# Fitting a minibinder to an Oxalobacteraceae phage tail protein

The chemical problem at this site was to cover a mixed surface. Aromatic and aliphatic side chains on the target's helices lay among charged groups, next to a loop with exposed backbone. A binder had to bury the greasy parts without stranding polar groups that would otherwise be satisfied by water.

The target was a phage tail protein from Oxalobacteraceae, or possibly one domain of it: MSKQKIKVKLGNAPKNFKKVVEIVLLSGVIGEIEMSFIYRTRKQFAELVDERMAAAAEAEKVEAEKQSELETAGAAGGAPAVVKSKTVLDWFNEADEGNAAYVLKIADGWDLDDPFTEKSLLQLENENPGALNAIATVYRTAVAEARTKN

The starting design was a 94-residue minibinder: SFFFVDDESYAIVQIAVTVLVESDEGSSLSEIVDEAKDRLRENDLDNVDIDAKRRGDVIEFDVRFDDDFLDRTFRYIVRYDRRRNTLEVRLERD

Backbone model:
């Protein structure tokens, strides 16, 4: 069995690629979305993860500074400091917003009639819980498969 | 703010949070941890280590897992205050 060879060509990586994502609709039927994903190598994907970790650390630093200021004001004024915990509902809403923002970083479109926006992604998740994570999982799998198929 | 770094961390943390929020007031820590591990296995998320502490109405999960694709270990602290019905989740760094 002869091994297929192709000439490597630097600078010719595509900007995006298409993948079908399957989601379970509320009816129990499988729906399909063809996503246009932004091409990333494994190294570039790891860089995205590092960027998100750094953003999380910066957000925690800003919140810690804010909490310290409120505690100082609370001690002086007698009012309790504002605690940085969130209600369960607020936490889930923020998690959905974060996941939608992630999808907007890994993809630039889809084949749905709706515009590819944060609002549409939040509606998709609200009507089909787990849809955004399914999109994210297909992306990571595709990035991993490109590594193994070379 | 957003602290999920990829699809796997999202799924693991979501399950941990859901189990904590759904837990009965009378449940032991071991019962709550076992439920979380069972749901993780049902979702093919093996090799997640969970340590739990309780202080009054607050339950804390220390969640650790390896991401084989990224070749990294992640650690999340999930704290649920049952009396206030509030959550705190943070990504721990080295």
């Amino acid at each position: 069995m002869s091994k297929q060879k192709i000439k490597v060509k630097l600078g010719n990586a595509p900007k995006n690629f298409k993948k079908v994502v399957e989601i379970v609709l509320l009816s129990g039927v499988i729906g399909e979305i063809e996503m246009s994903f932004i091409y990333r190598t494994r190294k570039q994907f790891a860089e995205l993860v590092d960027e998100r970790m750094a953003a999380a650390a910066e957000a925690e630093k800003v919140e810690a500074e804010k909490q310290s200021e409120l505690e100082t004001a609370g001690a002086a004024g007698g009012a309790p400091a504002v605690v940085k915990s969130k209600t369960v509902l607020d936490w889930f809403n923020e998690a959905d917003e974060g996941n939608a923002a992630y999808v907007l970083k890994i993809a630039d479109g889809w084949d749905l009639d709706d515009p590819f926006t944060e609002k549409s992604l939040l509606q998709l998740e609200n009507e089909n819980p787990g849809a955004l994570n399914a999109i994210a999982t297909v992306y990571r799998t595709a990035v991993a498969e490109a590594r193994t198929k070379n | 703010s957003f602290f999920f770094v990829d699809d796997e961390s999202y799924a693991i943390v979501q399950i941990a949070v859901t189990v904590l929020v759904e837990s009965d007031e009378g449940s032991s820590l071991s019962e709550i941890v076992d439920e979380a591990k069972d749901r993780l296995r049902e979702n093919d998320l093996d090799n997640v280590d969970i340590d739990a502490k309780r202080r009054g109405d607050v339950i804390e999960f220390d969640v650790r897992f390896d991401d084989d694709f990224l070749d990294r270990t992640f650690r999340y602290i999930v704290r649920y205050d049952r009396r206030r019905n509030t959550l705190e989740v943070r990504l721990e760094r080295d």

All structures and binding effects described here were computed, and none was measured. Each step made one or two swaps in the current lead, the best design up to that point, and was compared with it.

## The fourth strand and the first helix

Step 1 changed the binder's Thr86 to Arg, and predicted affinity held about level. In the fourth strand, threonine had hydrogen-bonded to the target's Ser85 and rested against its Lys86. Arginine preserved both interactions and also reached the backbone of Ser85. The extra contact brought no clear benefit, so the starting design remained the current lead.

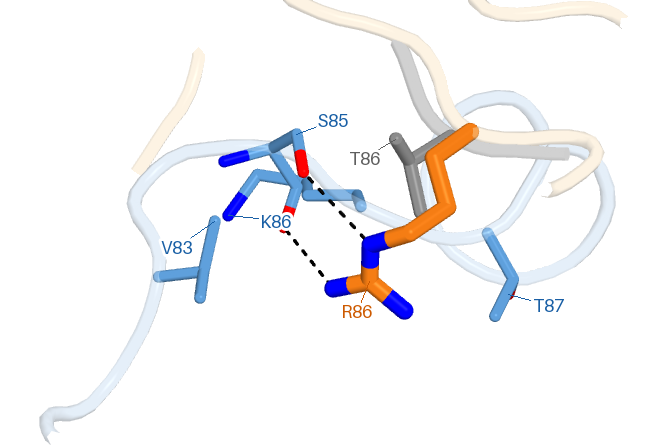
Thr86 to Arg beside the target's Ser85, Lys86 and Thr87, with the old side chain in gray, the new one in orange and target residues in blue. Each close-up shows one of several predicted models, with close polar atoms joined by dashes; the text counts only contacts that most of the models share.

With Thr86 to Asp in step 2, predicted affinity fell. Aspartate still touched the target's Ser85, but it lost the hydrogen bond and the contact with the target's Lys86. Threonine and arginine can both donate hydrogen bonds through their side chains, whereas a carboxylate cannot, which may explain the difference. Threonine stayed.

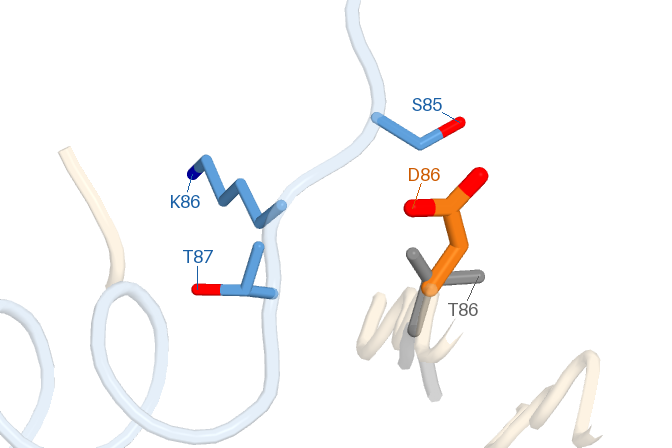
Thr86 to Asp, with the target's Ser85, Lys86 and Thr87.

Step 3 swapped Asp7 to Glu in the binder's first helix, and predicted affinity dropped. Aspartate had lain against the target's Ala136, Thr137 and Arg140, forming a hydrogen bond with the threonine and a salt bridge with the arginine. Glutamate kept the packing and the salt bridge but not the hydrogen bond. Its extra methylene probably positioned the same charge less well, and the swap was discarded.

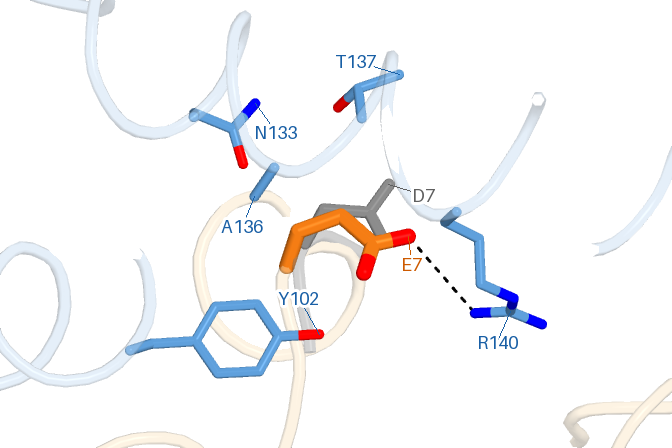
Asp7 to Glu, near the target's Ala136, Thr137 and Arg140.

Tyr10 to His, in step 4, lowered predicted affinity. From the same helix, tyrosine had spanned the target's Asn99 and Asn133. Histidine gained a hydrogen bond to Asn99 but no longer reached Asn133. The larger ring's coverage was apparently worth more than the new polar contact, and tyrosine was retained.

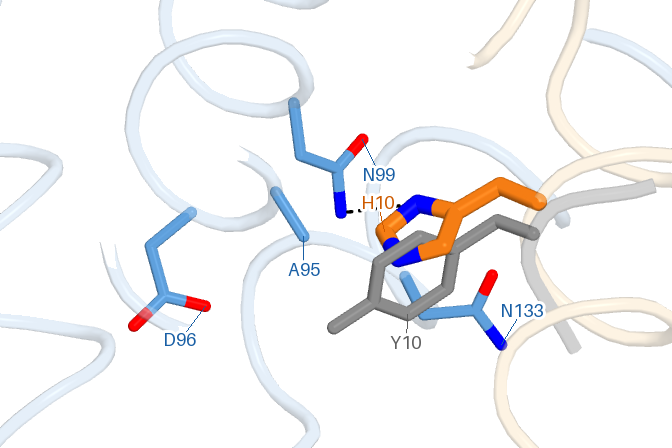
Tyr10 to His, with the target's Asn99 and Asn133.

## The loops and neighboring strands

Step 5 combined Asp6 to Pro with Leu70 to Ser, and predicted affinity went down. The binder's Leu70 had covered the target's Phe45, Ala46 and Val49 from a loop, while serine made no lasting contact. Proline likewise lost the faint contacts of Asp6, and the binder's Asp7 and Phe69 each gave up some of their hold. Uncovering a hydrophobic patch was a plausible cause, but the swaps were not tested separately. Neither was kept.

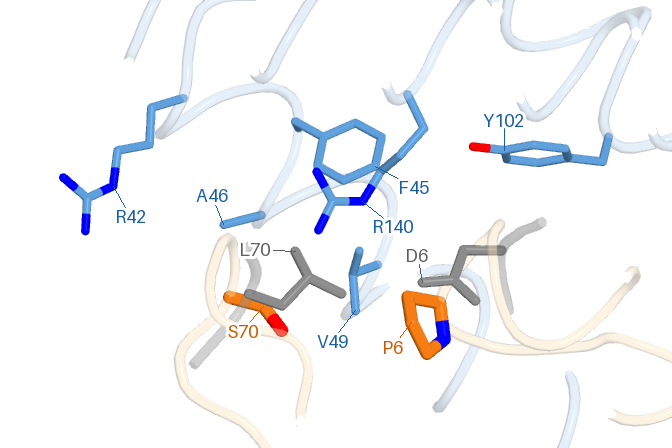
Leu70 to Ser and Asp6 to Pro, with the target's Phe45, Ala46, Val49, Tyr102 and Arg140.

Predicted affinity fell in step 6, which changed Val5 to Asp in the binder's N-terminal loop. Valine had sat against the target's Val49 and Met53, and aspartate touched only the methionine. A carboxylate is costly to strip of water, and these nonpolar neighbors probably offered little in return. Valine stayed.

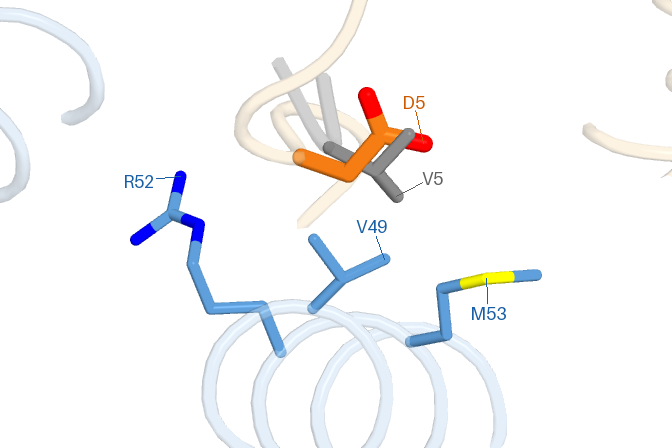
Val5 to Asp, beside the target's Val49, Arg52 and Met53.

Step 7, Phe4 to Met, left predicted affinity essentially unchanged. Both residues lay against the target's Trp91 and Ala95, and both made a backbone hydrogen bond to its Arg52. A flexible nonpolar chain could evidently stand in for the ring at this loop position, but the current lead kept phenylalanine.

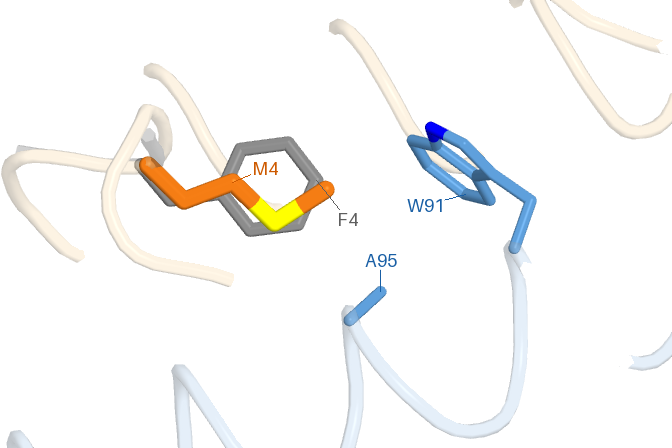
Phe4 to Met, against the target's Trp91 and Ala95.

Step 8 paired Ser1 to Ala with Phe74 to Trp, and predicted affinity declined. In the third strand, tryptophan added the target's Val49 to the Met53 contact that phenylalanine had made. Residue 1 only grazed the target in either form. Meanwhile, the binder's Phe4 left the target's Arg52, Trp91 and Ala95 and formed a backbone hydrogen bond to its Asn99. That rearrangement may have outweighed the added packing, though either swap could have caused it. Both were dropped.

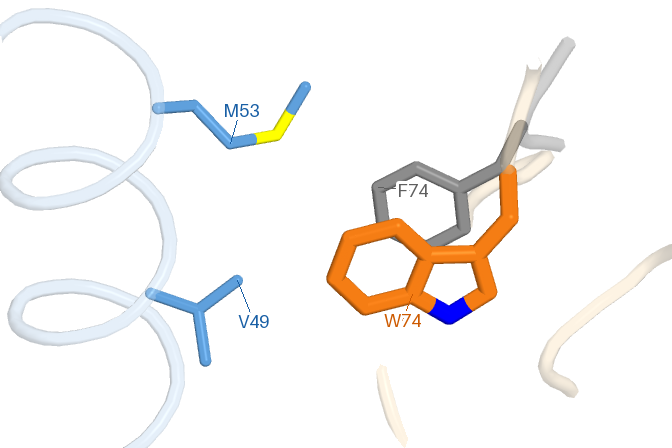
Phe74 to Trp, with the target's Val49 and Met53.

In step 9, Ser1 to Thr and Leu87 to Lys together sent predicted affinity down sharply. No reliable bound arrangement emerged, so the new contacts could not be read. Leu87, in the binder's fourth strand, had paired its backbone with the target's Lys86 and set its side chain against the target's Val88 and Trp91. A charge in that greasy spot was a likelier culprit than a change at the loosely held terminus, but this remained an inference. The current lead stood.

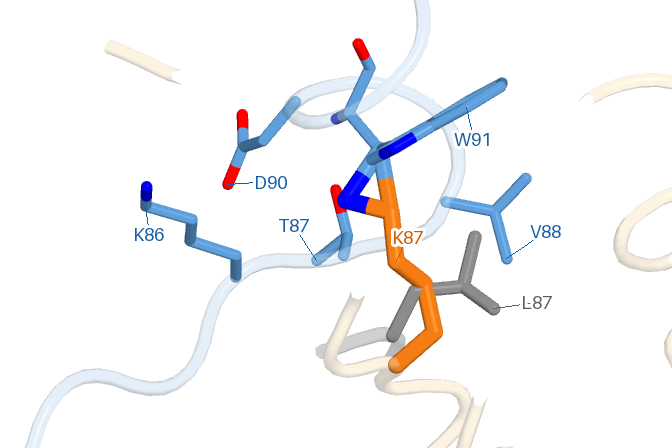
Leu87 to Lys, with the target's Lys86, Val88 and Trp91.

Phe69 to Tyr made little difference to predicted affinity in step 10. From its loop, phenylalanine had nestled among the target's Arg42, Phe45, Val143 and Ala144, with a backbone hydrogen bond to Arg42. Tyrosine kept all this, added a hydrogen bond to the Arg42 backbone and reached the target's Arg147. The hydroxyl may simply have traded bonds with water for bonds with protein. It was not adopted.

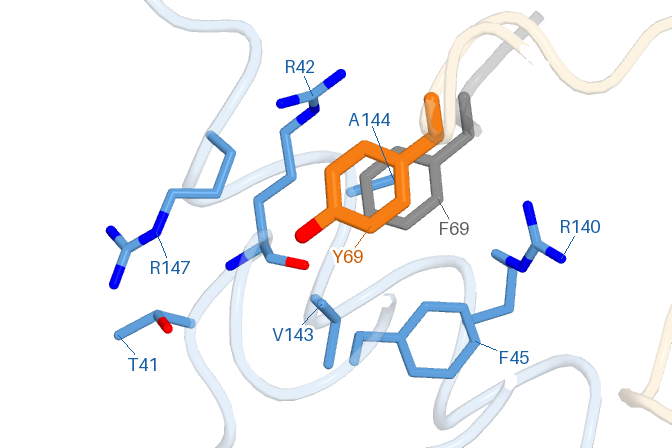
Phe69 to Tyr, among the target's Arg42, Phe45, Val143, Ala144 and Arg147.

## The N-terminal loop and the area around target Arg140

Step 11 changed Phe2 to Pro, and predicted affinity scarcely moved. Phenylalanine had only brushed the target's Ala95 and Gly98, and proline was just as loosely placed near its Arg52 and Ala56. With so little contact, there was presumably little to lose. Phenylalanine remained.

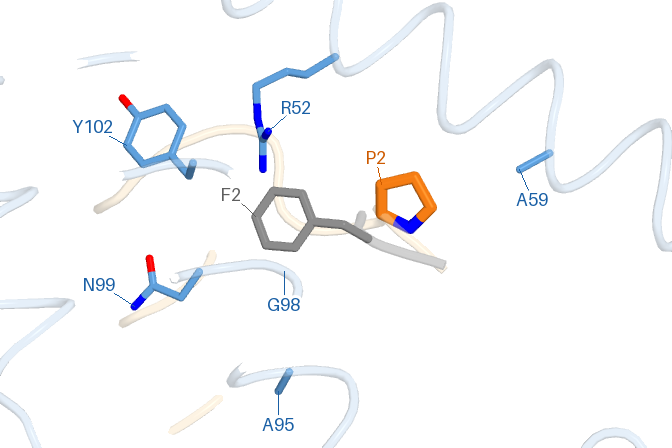
Phe2 to Pro, with the target's Arg52, Ala95 and Gly98.

Step 12 changed Phe4 to Val, and predicted affinity rose. The backbone hydrogen bond to the target's Arg52 survived, while the side chain moved from the target's Trp91 and Ala95 to its Gly98, Asn99 and Tyr102. Methionine had merely reproduced phenylalanine's contacts, so the gain may have come from a compact, branched residue settling into a different niche. This design became the current lead.

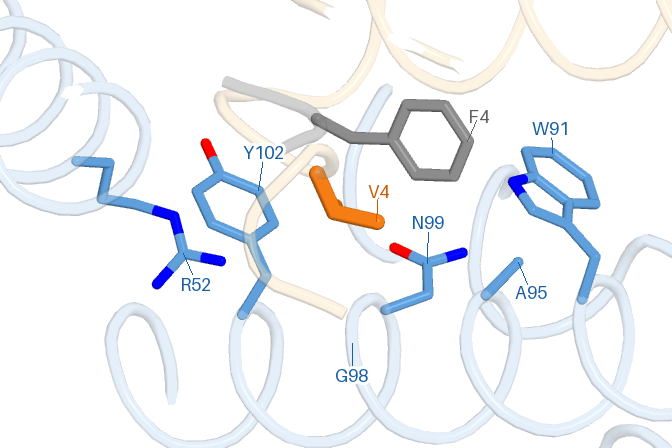
Phe4 to Val, with the target's Trp91, Ala95, Gly98, Asn99 and Tyr102.

Glu8 to Val, in step 13, raised predicted affinity. Despite its opposite charge, this glutamate in the first helix had hardly engaged the target's Arg140. Valine packed against it, although the binder's Tyr10 lost a contact with the target's Ala95. Arginine has a nonpolar stem as well as a charged tip, and valine probably made use of that surface. Val8 joined Val4 in the current lead.

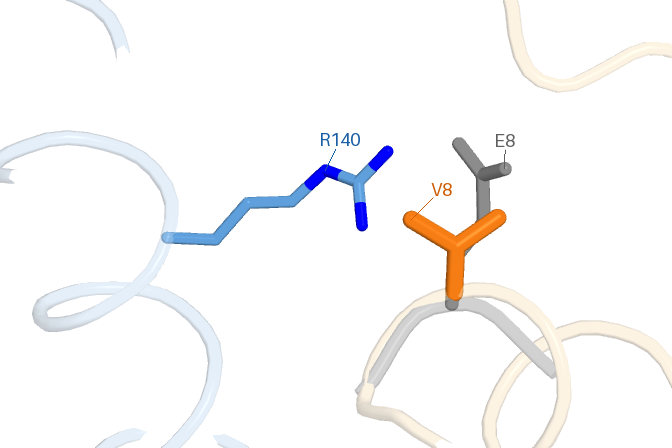
Glu8 to Val, beside the target's Arg140.

Val5 to Glu followed in step 14, and predicted affinity fell steeply. Valine had by then been touching the target's Val49, Arg52 and Met53. Glutamate kept only the Met53 packing, and its hydrogen bond to Arg52 came from the backbone, with no salt bridge. The binder's Phe3 and Val4 lost contacts too. As with aspartate, an acid seemed to unsettle this nonpolar seat, and the swap was rejected.

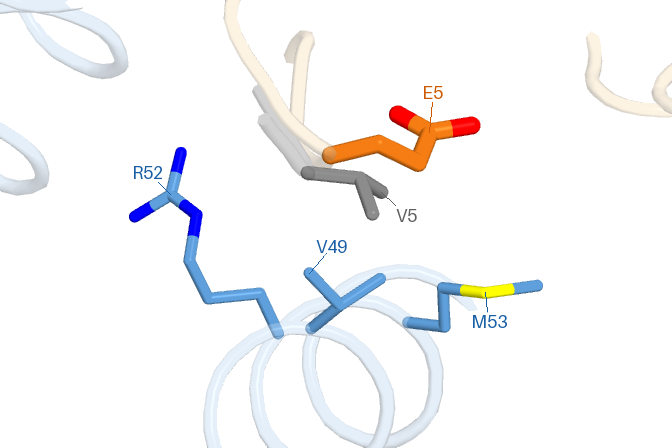
Val5 to Glu, with the target's Val49, Arg52 and Met53.

Step 15 swapped Asp67 to Leu in the second strand, and predicted affinity stayed about the same. Aspartate's salt bridge to the target's Arg140 disappeared, as did one from the binder's Asp6, and leucine found no steady partner. The binder's Asp7 regained its hydrogen bond to the target's Thr137, which may have compensated. These outer salt bridges seemed dispensable, though the current lead kept Asp67.

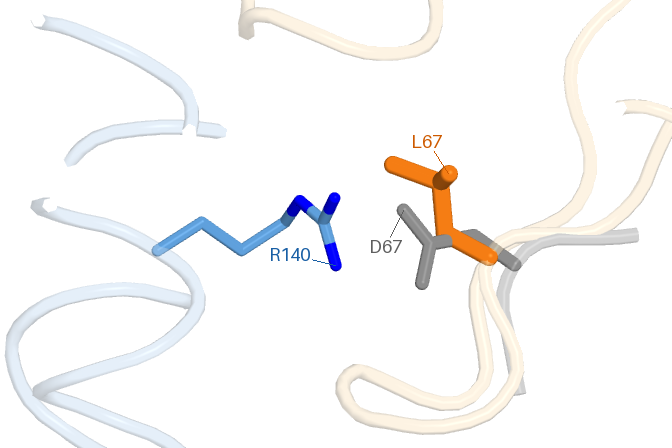
Asp67 to Leu, near the target's Arg140.

A large fall in predicted affinity came with Asp7 to Thr in step 16. Threonine still packed against the target's Ala136, Thr137 and Arg140, and it hydrogen-bonded to the Ala136 backbone, but the salt bridge to Arg140 was gone. The binder's Phe3 also lost contacts. Together with the glutamate result, this suggested that the position needed both a negative charge and a short reach. Aspartate stayed.

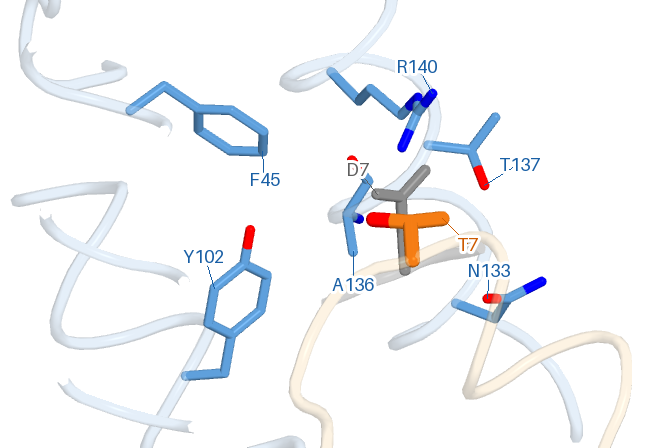
Asp7 to Thr, with the target's Ala136, Thr137 and Arg140.

## The patch around target Val88, Trp91 and Phe92

Step 17 combined Gln14 to Ile with Asn85 to Glu, and predicted affinity rose. In the first helix, glutamine had only skimmed the target's Phe92, whereas isoleucine packed against both Trp91 and Phe92. In the fourth strand, glutamate preserved asparagine's backbone pairing with the target's Val88 but lost the packing against it. Better coverage of the aromatic rings was an appealing explanation, although neither swap was tested alone. Both were carried forward.

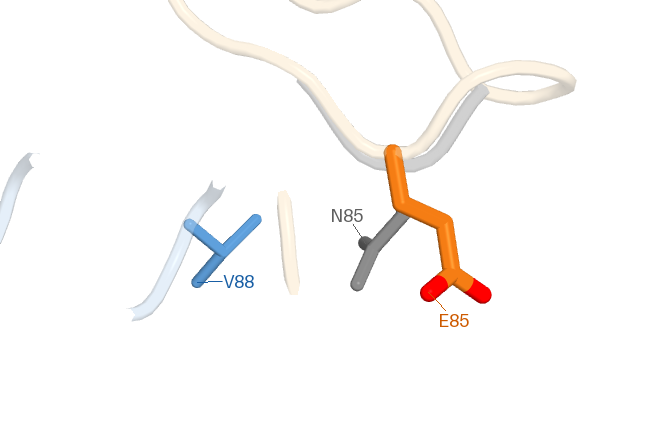
Asn85 to Glu, beside the target's Val88.

## What this target wants from a binder

The best design overall carried Phe4 to Val, Glu8 to Val, Gln14 to Ile and Asn85 to Glu. Its predicted affinity was far above that of the start, and its interface was modelled with confidence.

Its sequence was: SFFVVDDVSYAIVIIAVTVLVESDEGSSLSEIVDEAKDRLRENDLDNVDIDAKRRGDVIEFDVRFDDDFLDRTFRYIVRYDRRRETLEVRLERD

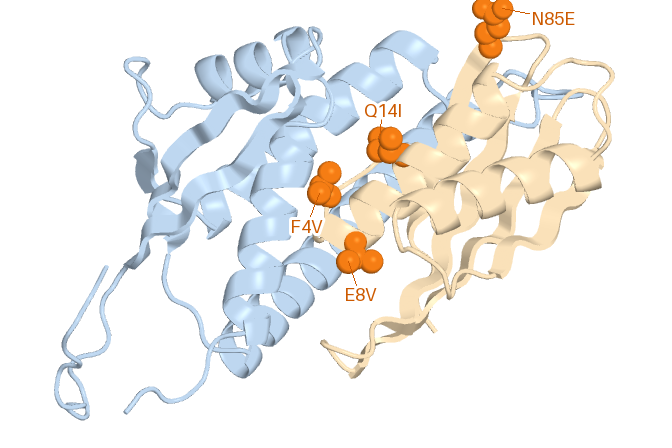
The final complex, with the target in pale blue, the binder in pale orange and the side chains that differ from the start as orange spheres.

The predictions favored nonpolar coverage of the target's hydrophobic patches. The binder's Val13, Ile14, Val17, Val21, Leu87 and Val89 covered the target's Val88, Trp91 and Phe92, while binder residues 85 and 87 paired backbones with the adjoining loop. The binder's Phe69 and Leu70 covered the area around the target's Phe45, with tyrosine tolerated at 69. Several of these positions were never varied alone, so their roles rested mainly on the modelled contacts.

Single swaps gave firmer guidance. The predictions favored compact valines at binder positions 4, 5 and 8, tyrosine over histidine at 10, and above all a short acid at 7 facing the target's Arg140. They disfavored acids at binder positions 5 and 86, and lengthening or neutralizing Asp7. Polar replacements for Leu70 and Leu87, and extra bulk at 74, also looked best avoided, though that evidence came from paired swaps. Added hydrogen bonds alone did not raise predicted affinity, whereas every gain came with a small nonpolar side chain making new packing contacts.